Student: The target is coenzyme PQQ synthesis protein D from Pelotomaculum.

Target sequence: MKPDSRYALRAGTRFRHEDFGGIVYQRDADRLHIIRSRLAVRLLTLAGTGTVNEIAAGLAAGSSNEKAVRDRVLEALCRLEELGIIYEIQHLDNAAEGAGMPDLADHRQV

Starting nanobody, numbered sequentially: QVQLVESGGGLVQVGGSLRLSCVVSGSTFSIALIGWYRQAPGKRREMVADINGRGNTNYAGSVKGRFTISRDNAKKTSYLQMNNVKPEDTGVYYCRLENGKVYWGQGTQVTVSS

The predicted pose of the binder on its target:
């Protein structure tokens, strides 16, 4: 995923934090993922809040090794993308407006 | 305005092949998440396959190894190649596009005959 890009959750995705990481359910695909990374689940919460660079910088702030944090963020995003949980966007459209099928992104909180 | 038009549905014999096409009119196809869903009589609409702007694909377990999703960004078209079809593949197949908003086509009927 490119550093200047943004990412969004697939519509109909819900997730819940757990001690080990989290559980992600995709209603439209009827898929459940067990995610064993707390960072990966935190990145789902941060979807739409900035570019990959901005999110990685925010998470790396105050860290003793900012490059290592950035590398872990990029790896986690790549993994989430391969699983079909997130997808890359250049700019987030107005997903909350009611055109066509309902946008279920508003139900992604635990 | 975004419109999705499916084509290529019809009657196919068990074990046969069929290719569905979804032509998208609208500006942002190349970065969109494109999917194929199906609905059999009396059942919920279910995901069959999707493909993102990077070419990553995901498949329902029931079609993995038999179906292949692809996209041609120059033609703004997604394809679903259906091989070794089974009776349970019968249904209406819908194209879905997601790019902030979700759009659906009107569907194309696929009927698998024994």

Tutor: All structures and binding effects here are computed predictions, not measurements.

Student: Is the binder with I31K and N58I a gain, a loss or neutral?

Tutor: A predicted gain, so it becomes the template. In CDR1, Lys31 keeps Ile31's contact with target Gln90 and adds a salt bridge to target Glu88. In CDR2, Ile58 gives up Asn58's hydrogen bond to target Arg31, and the binder shifts. The bridge plausibly helps, though neither substitution is isolated.

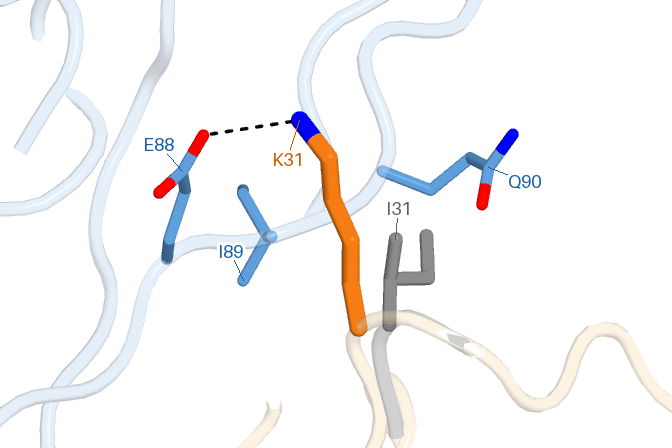
I31K beside target Glu88 and Gln90, with the old side chain gray, the new orange and target residues blue. The close-ups each come from a single predicted structure, whose polar contacts are dashed; a bond that most other predictions lack is treated as absent in the text.

Student: Are K31T and R96F worth making?

Tutor: Probably not; predicted binding falls sharply, with no reliable placement on the target. Neutral side chains cannot keep the salt bridges from binder Lys31 and Arg96 to target Glu88 and Asp28.

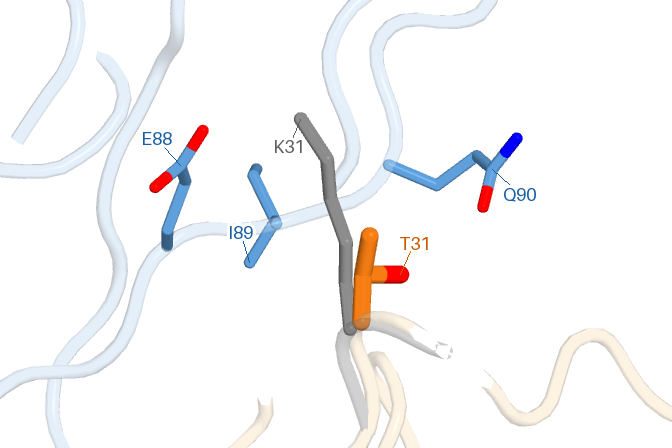
K31T overlaid on the template's pose, near target Glu88 and Gln90.

Student: Weaker or stronger with D50N and R54L?

Tutor: Much weaker in prediction, with no convincing complex. CDR2 loses the charges that pair Asp50 with target Arg10 and Arg54 with target Glu81; either loss could be responsible.

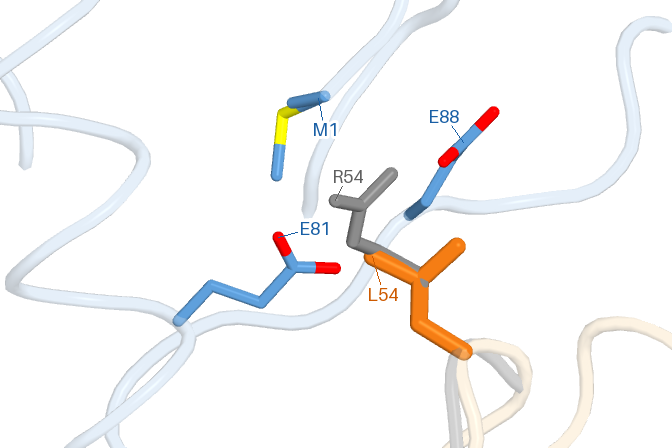
R54L overlaid on the template's pose, near target Glu81.

Student: Assume L33P and N52D are introduced. Is binding predicted to drop?

Tutor: Yes, steeply, and the binding mode becomes uncertain. Binder Leu33 rests against target Arg10 and Tyr87, and proline may distort its backbone. Binder Asp52 would also bring negative charge near target Glu81.

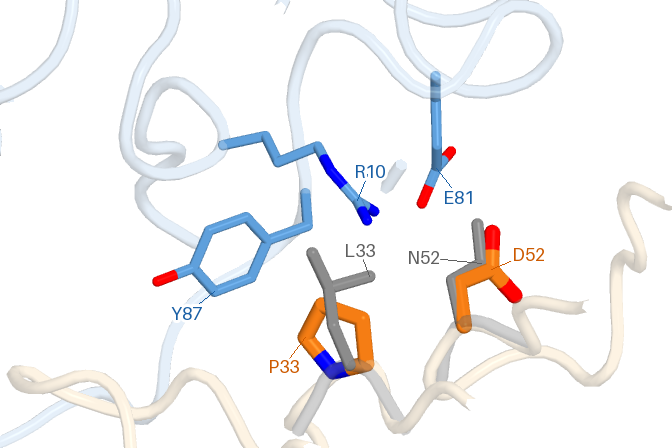
L33P and N52D on the template's pose, with target Arg10, Glu81 and Tyr87.

Student: With T28V and G100D, would binding suffer?

Tutor: Badly, the prediction says, leaving no dependable pose. Binder Thr28 only grazes target Gln90, but Gly100 in CDR3 hydrogen-bonds through its backbone to target Tyr87. Aspartate may be costly to shield from water there.

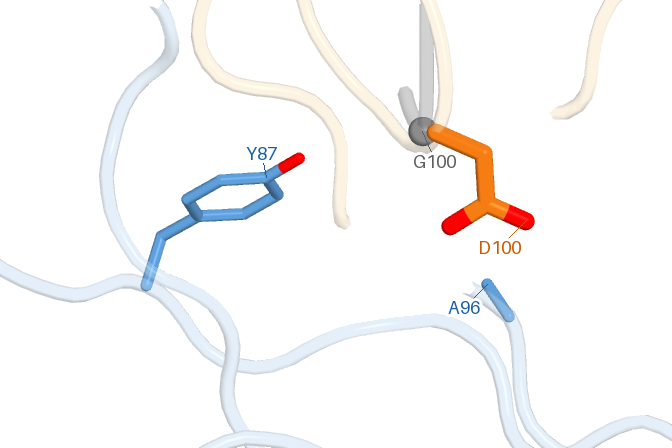
G100D on the template's pose, near target Tyr87 and Ala96.

Student: Do S30G and G100L undermine what the template does well?

Tutor: No, predicted binding improves, and both carry forward. Binder Leu100 keeps the backbone bond to target Tyr87 and adds nonpolar contact with target Ile89 and Pro102. The binder shifts, its Arg96 now also pressing against target Asp28. Binder position 30 makes no lasting contact either way, so leucine is the likelier contributor.

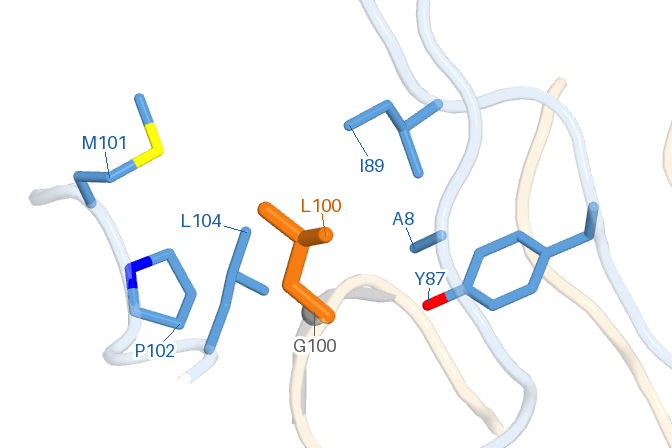
G100L with the earlier binder on the new pose, near target Tyr87, Ile89 and Pro102.

Student: How would you label R54G with R96K: gain, loss or neutral?

Tutor: A large predicted loss, without a trustworthy complex. Glycine removes the bridge to target Glu81. Lysine retains the charge facing target Asp28, but may not reproduce arginine's reach and flat hydrogen-bonding tip.

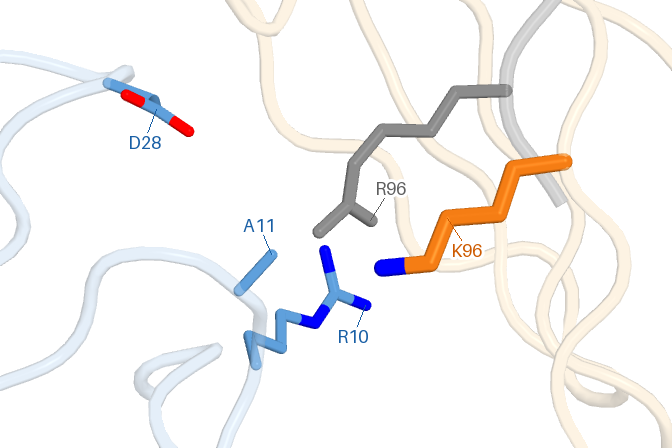
R96K beside target Arg10 and Asp28.

Student: What about R54Y and R96N? Worth it?

Tutor: Probably not; expected binding plunges and no clear pose emerges. Both replacements can hydrogen-bond, but neither offers positive charge to target Glu81 or Asp28.

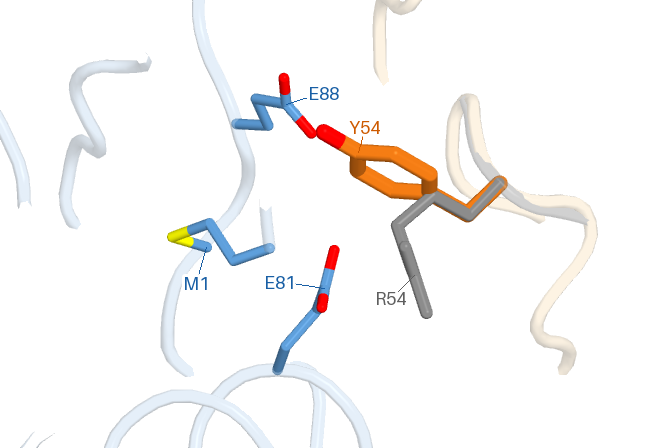
R54Y on the template's pose, near target Glu81 and Glu88.

Student: Is the binder weaker or stronger with T28S and N56S?

Tutor: Neither, by prediction, so the template stays. Binder position 28 trades a hydrogen bond with target Gln90 for one with Asp93, while position 56 loses its bond to target Glu82's backbone. Those bonds seem dispensable, or the changes offset each other.

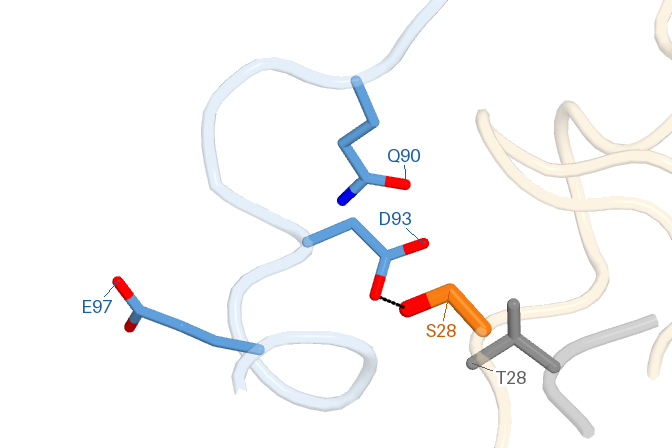
T28S with target Gln90 and Asp93.

Student: Suppose T28K and N99E go in. Does predicted binding drop?

Tutor: Yes, greatly, and the binder has no settled position. Its Thr28 hydrogen-bonds to target Gln90 in the template, while its Asn99 merely brushes target Tyr87. Longer, charged side chains may fit poorly, but these contacts hardly explain so large a loss.

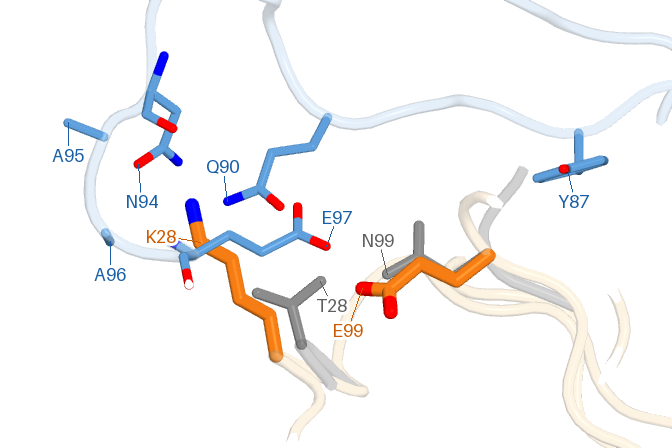
N99E and T28K on the template's pose, near target Tyr87 and Gln90.

Student: If L33Y and I34M were made, would binding suffer?

Tutor: No, it is predicted to improve, and this variant becomes the template. Binder Leu33 by now leans only on target Tyr87; Tyr33 reaches target Arg10 too, plausibly because an aromatic ring suits arginine's flat face. That arginine gains a salt bridge with binder Glu98 and loses a hydrogen bond with binder Tyr37. Binder position 34 makes no consistent contact, though it could act indirectly.

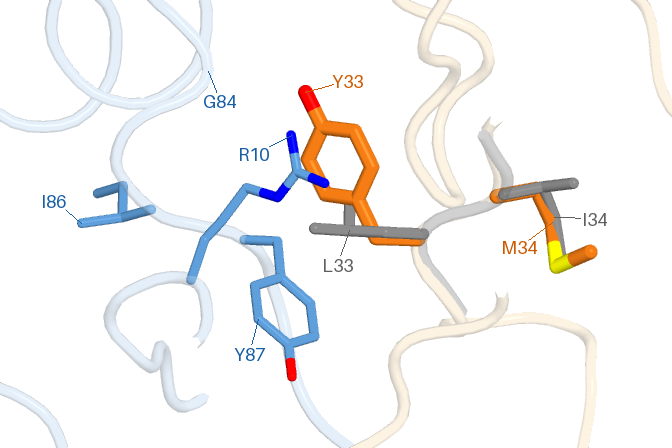
L33Y and I34M with target Arg10 and Tyr87.

Student: Do I58Y and L100G undermine the template?

Tutor: Yes, severely, in the prediction. Binder Gly100 keeps the backbone bond to target Tyr87, but as the binder shifts, its positions 100 and 31 both lose target Ile89. New contacts, including binder Tyr58 and Asp50 with target Arg31, apparently cannot compensate.

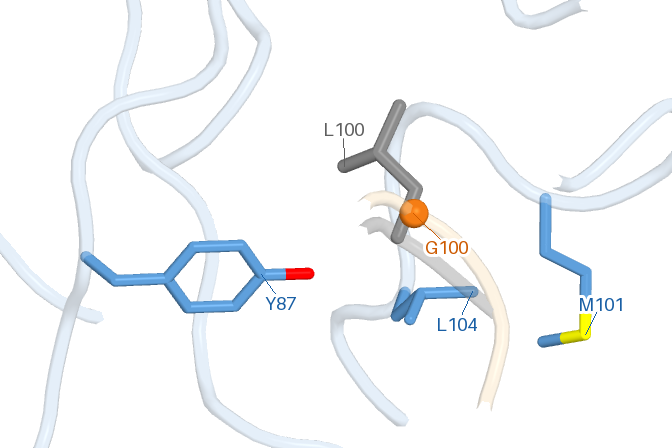
L100G with the earlier binder on the new pose, near target Tyr87 and Met101.

Student: Gain, loss or neutral for K31E with N99E?

Tutor: A heavy predicted loss, with no credible pose. Binder Glu31 would face target Glu88, probably turning attraction into repulsion. N99E appears in another poor variant, so it may contribute too.

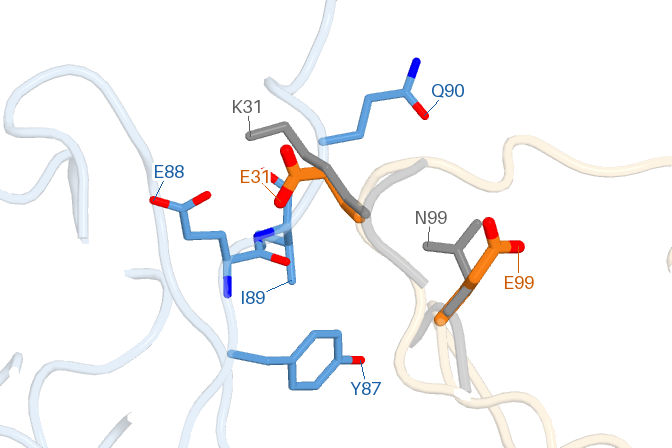
K31E and N99E on the template's pose, near target Tyr87 and Glu88.

Student: Would I58Y with K101R be worthwhile?

Tutor: Probably not; modelled binding falls a long way. Binder Ile58 only skims target Arg31, Glu82, Leu83 and Gly84, whereas Tyr58 presses against them and hydrogen-bonds to nearby target backbone. Yet binder Glu98 loses its bond to target Tyr87, and binder Lys31 loses target Ile89. Binder position 101 has no stable contact either way. Tyrosine's bulk may disturb more valuable interactions.

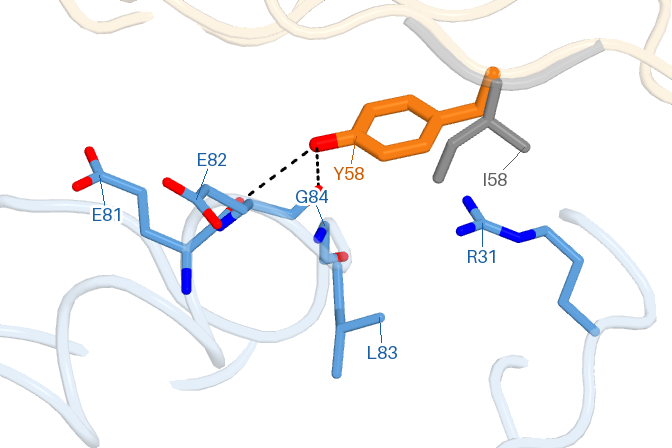
I58Y with the earlier binder on the new pose, near target Arg31 and Glu81 through Gly84.

Student: Y33R and L100R: weaker or stronger?

Tutor: Far weaker, as computed, with no reliable arrangement. Binder Arg33 would meet the like charge of target Arg10, and binder Arg100 would put charge beside nonpolar target Ile89. Either could be harmful.

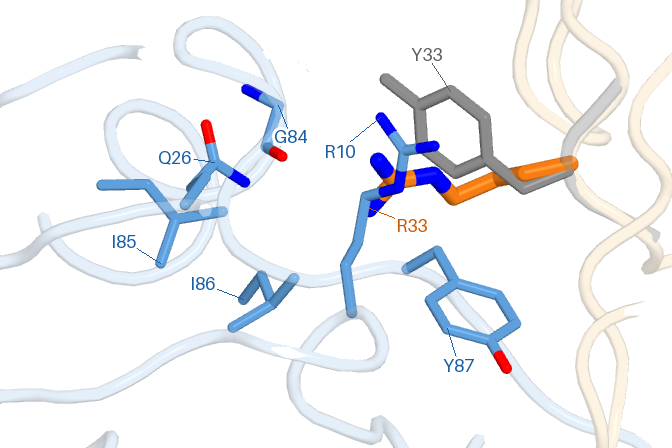
Y33R on the template's pose, near target Arg10 and Tyr87.

Student: Assume N56S and I58Y are introduced. Is a drop predicted?

Tutor: Yes, a plain one. Binder Ser56 loses a faint contact with target Glu81, binder Tyr58 settles against target Arg31, and binder Glu98 again loses its bond to target Tyr87. Since N56S belongs to an earlier neutral pair, tyrosine is the stronger suspect.

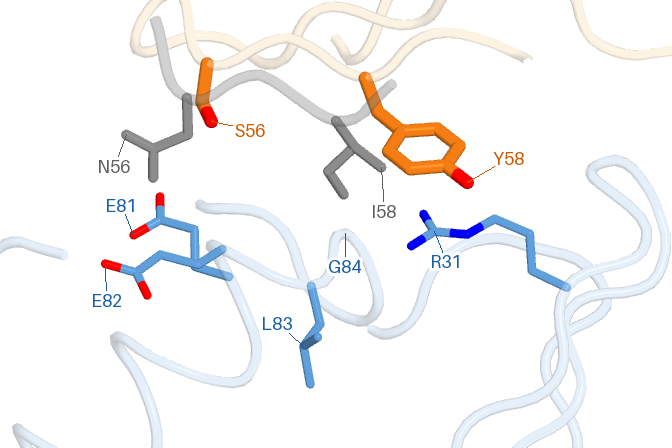
I58Y and N56S with target Arg31, Glu81 and Glu82.

Student: Would binding suffer with T28A and L100N?

Tutor: Yes, a large decline is expected. Binder Ala28 loses the hydrogen bond to target Gln90, and binder Asn100 leaves target Tyr87 and Ile89 for target Met101. In the shifted complex, binder Asn99 takes over the backbone bond to Tyr87, but binder Glu98 loses its own bond there, and binder Lys31 loses target Glu88 and Ile89. Leucine may help hold this arrangement together.

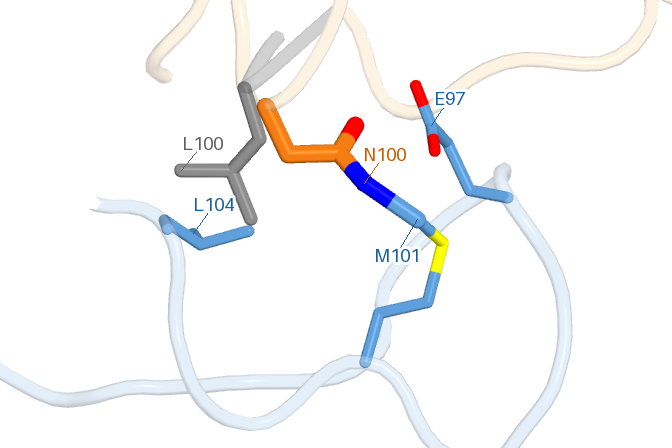
L100N with the earlier binder on the new pose, near target Met101 and Leu104.

Student: Do T28R and V102W undermine the template's fit?

Tutor: Yes, predicted binding is far poorer and the pose is unresolved. Binder Val102 lies lightly against target Ala11 and Asp28, where tryptophan may crowd the salt bridge from binder Arg96. Binder Arg28 may also forfeit the bond to target Gln90.

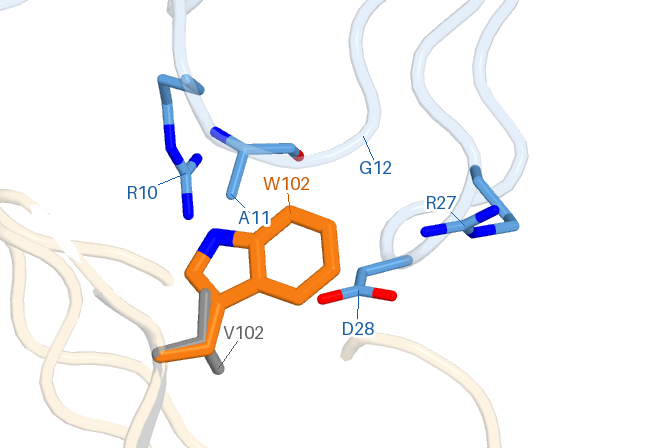
V102W on the template's pose, near target Ala11 and Asp28.

Student: Is Y33R with D50F a gain, a loss or neutral?

Tutor: A major predicted loss, with no well-defined complex. Target Arg10 would lose both its aromatic neighbor and its bridge to binder Asp50, and face a positive charge instead, a likely mismatch.

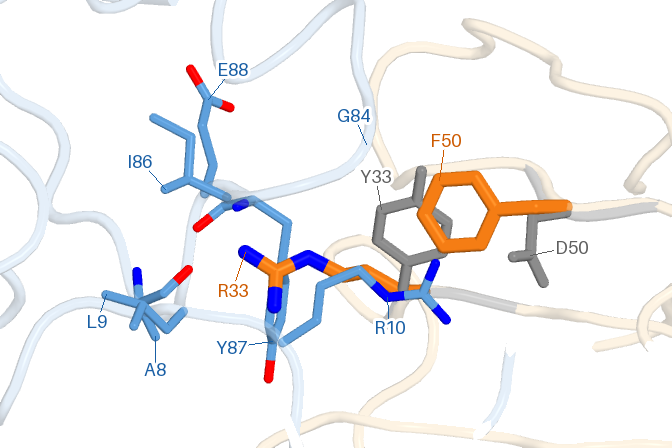
Y33R and D50F on the template's pose, near target Arg10 and Tyr87.

Student: Which design comes out best?

Tutor: The template carrying S30G, I31K, L33Y, I34M, N58I and G100L, predicted to bind far better than the start.

Its sequence: QVQLVESGGGLVQVGGSLRLSCVVSGSTFGKAYMGWYRQAPGKRREMVADINGRGNTIYAGSVKGRFTISRDNAKKTSYLQMNNVKPEDTGVYYCRLENLKVYWGQGTQVTVSS

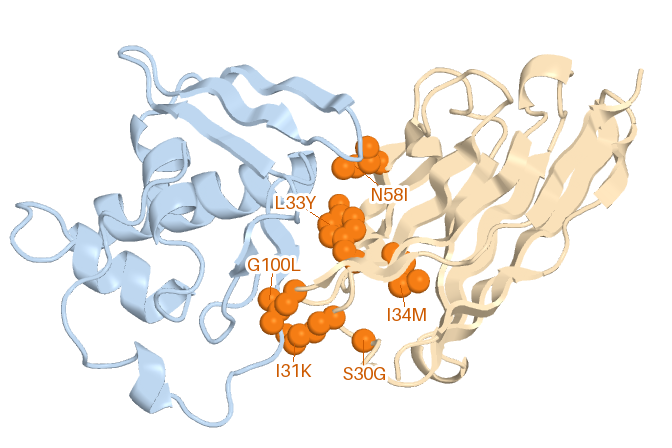
The final complex, target pale blue and binder pale orange, with side chains that differ from the start as orange spheres.

Student: What does this target want from a binder?

Tutor: The predictions favor matched charges: binder Lys31, Arg54 and Arg96 facing target Glu88, Glu81 and Asp28 respectively, and binder Asp50 and Glu98 around target Arg10. They also favor an aromatic ring at binder position 33 against target Arg10 and Tyr87, and nonpolar Leu100 against target Ile89, with Glu98 and the Leu100 backbone hydrogen-bonding to target Tyr87. Framework Tyr37, Met47 and Arg44 meet target Asp28, Ala29 and Asp30, though no variant tests them.

They disfavor removing the matched charges, proline or arginine at binder position 33, polar or charged side chains at 100, glutamate at 99, and tyrosine at 58 despite its extra contacts. Because the substitutions come in pairs, each preference remains an inference.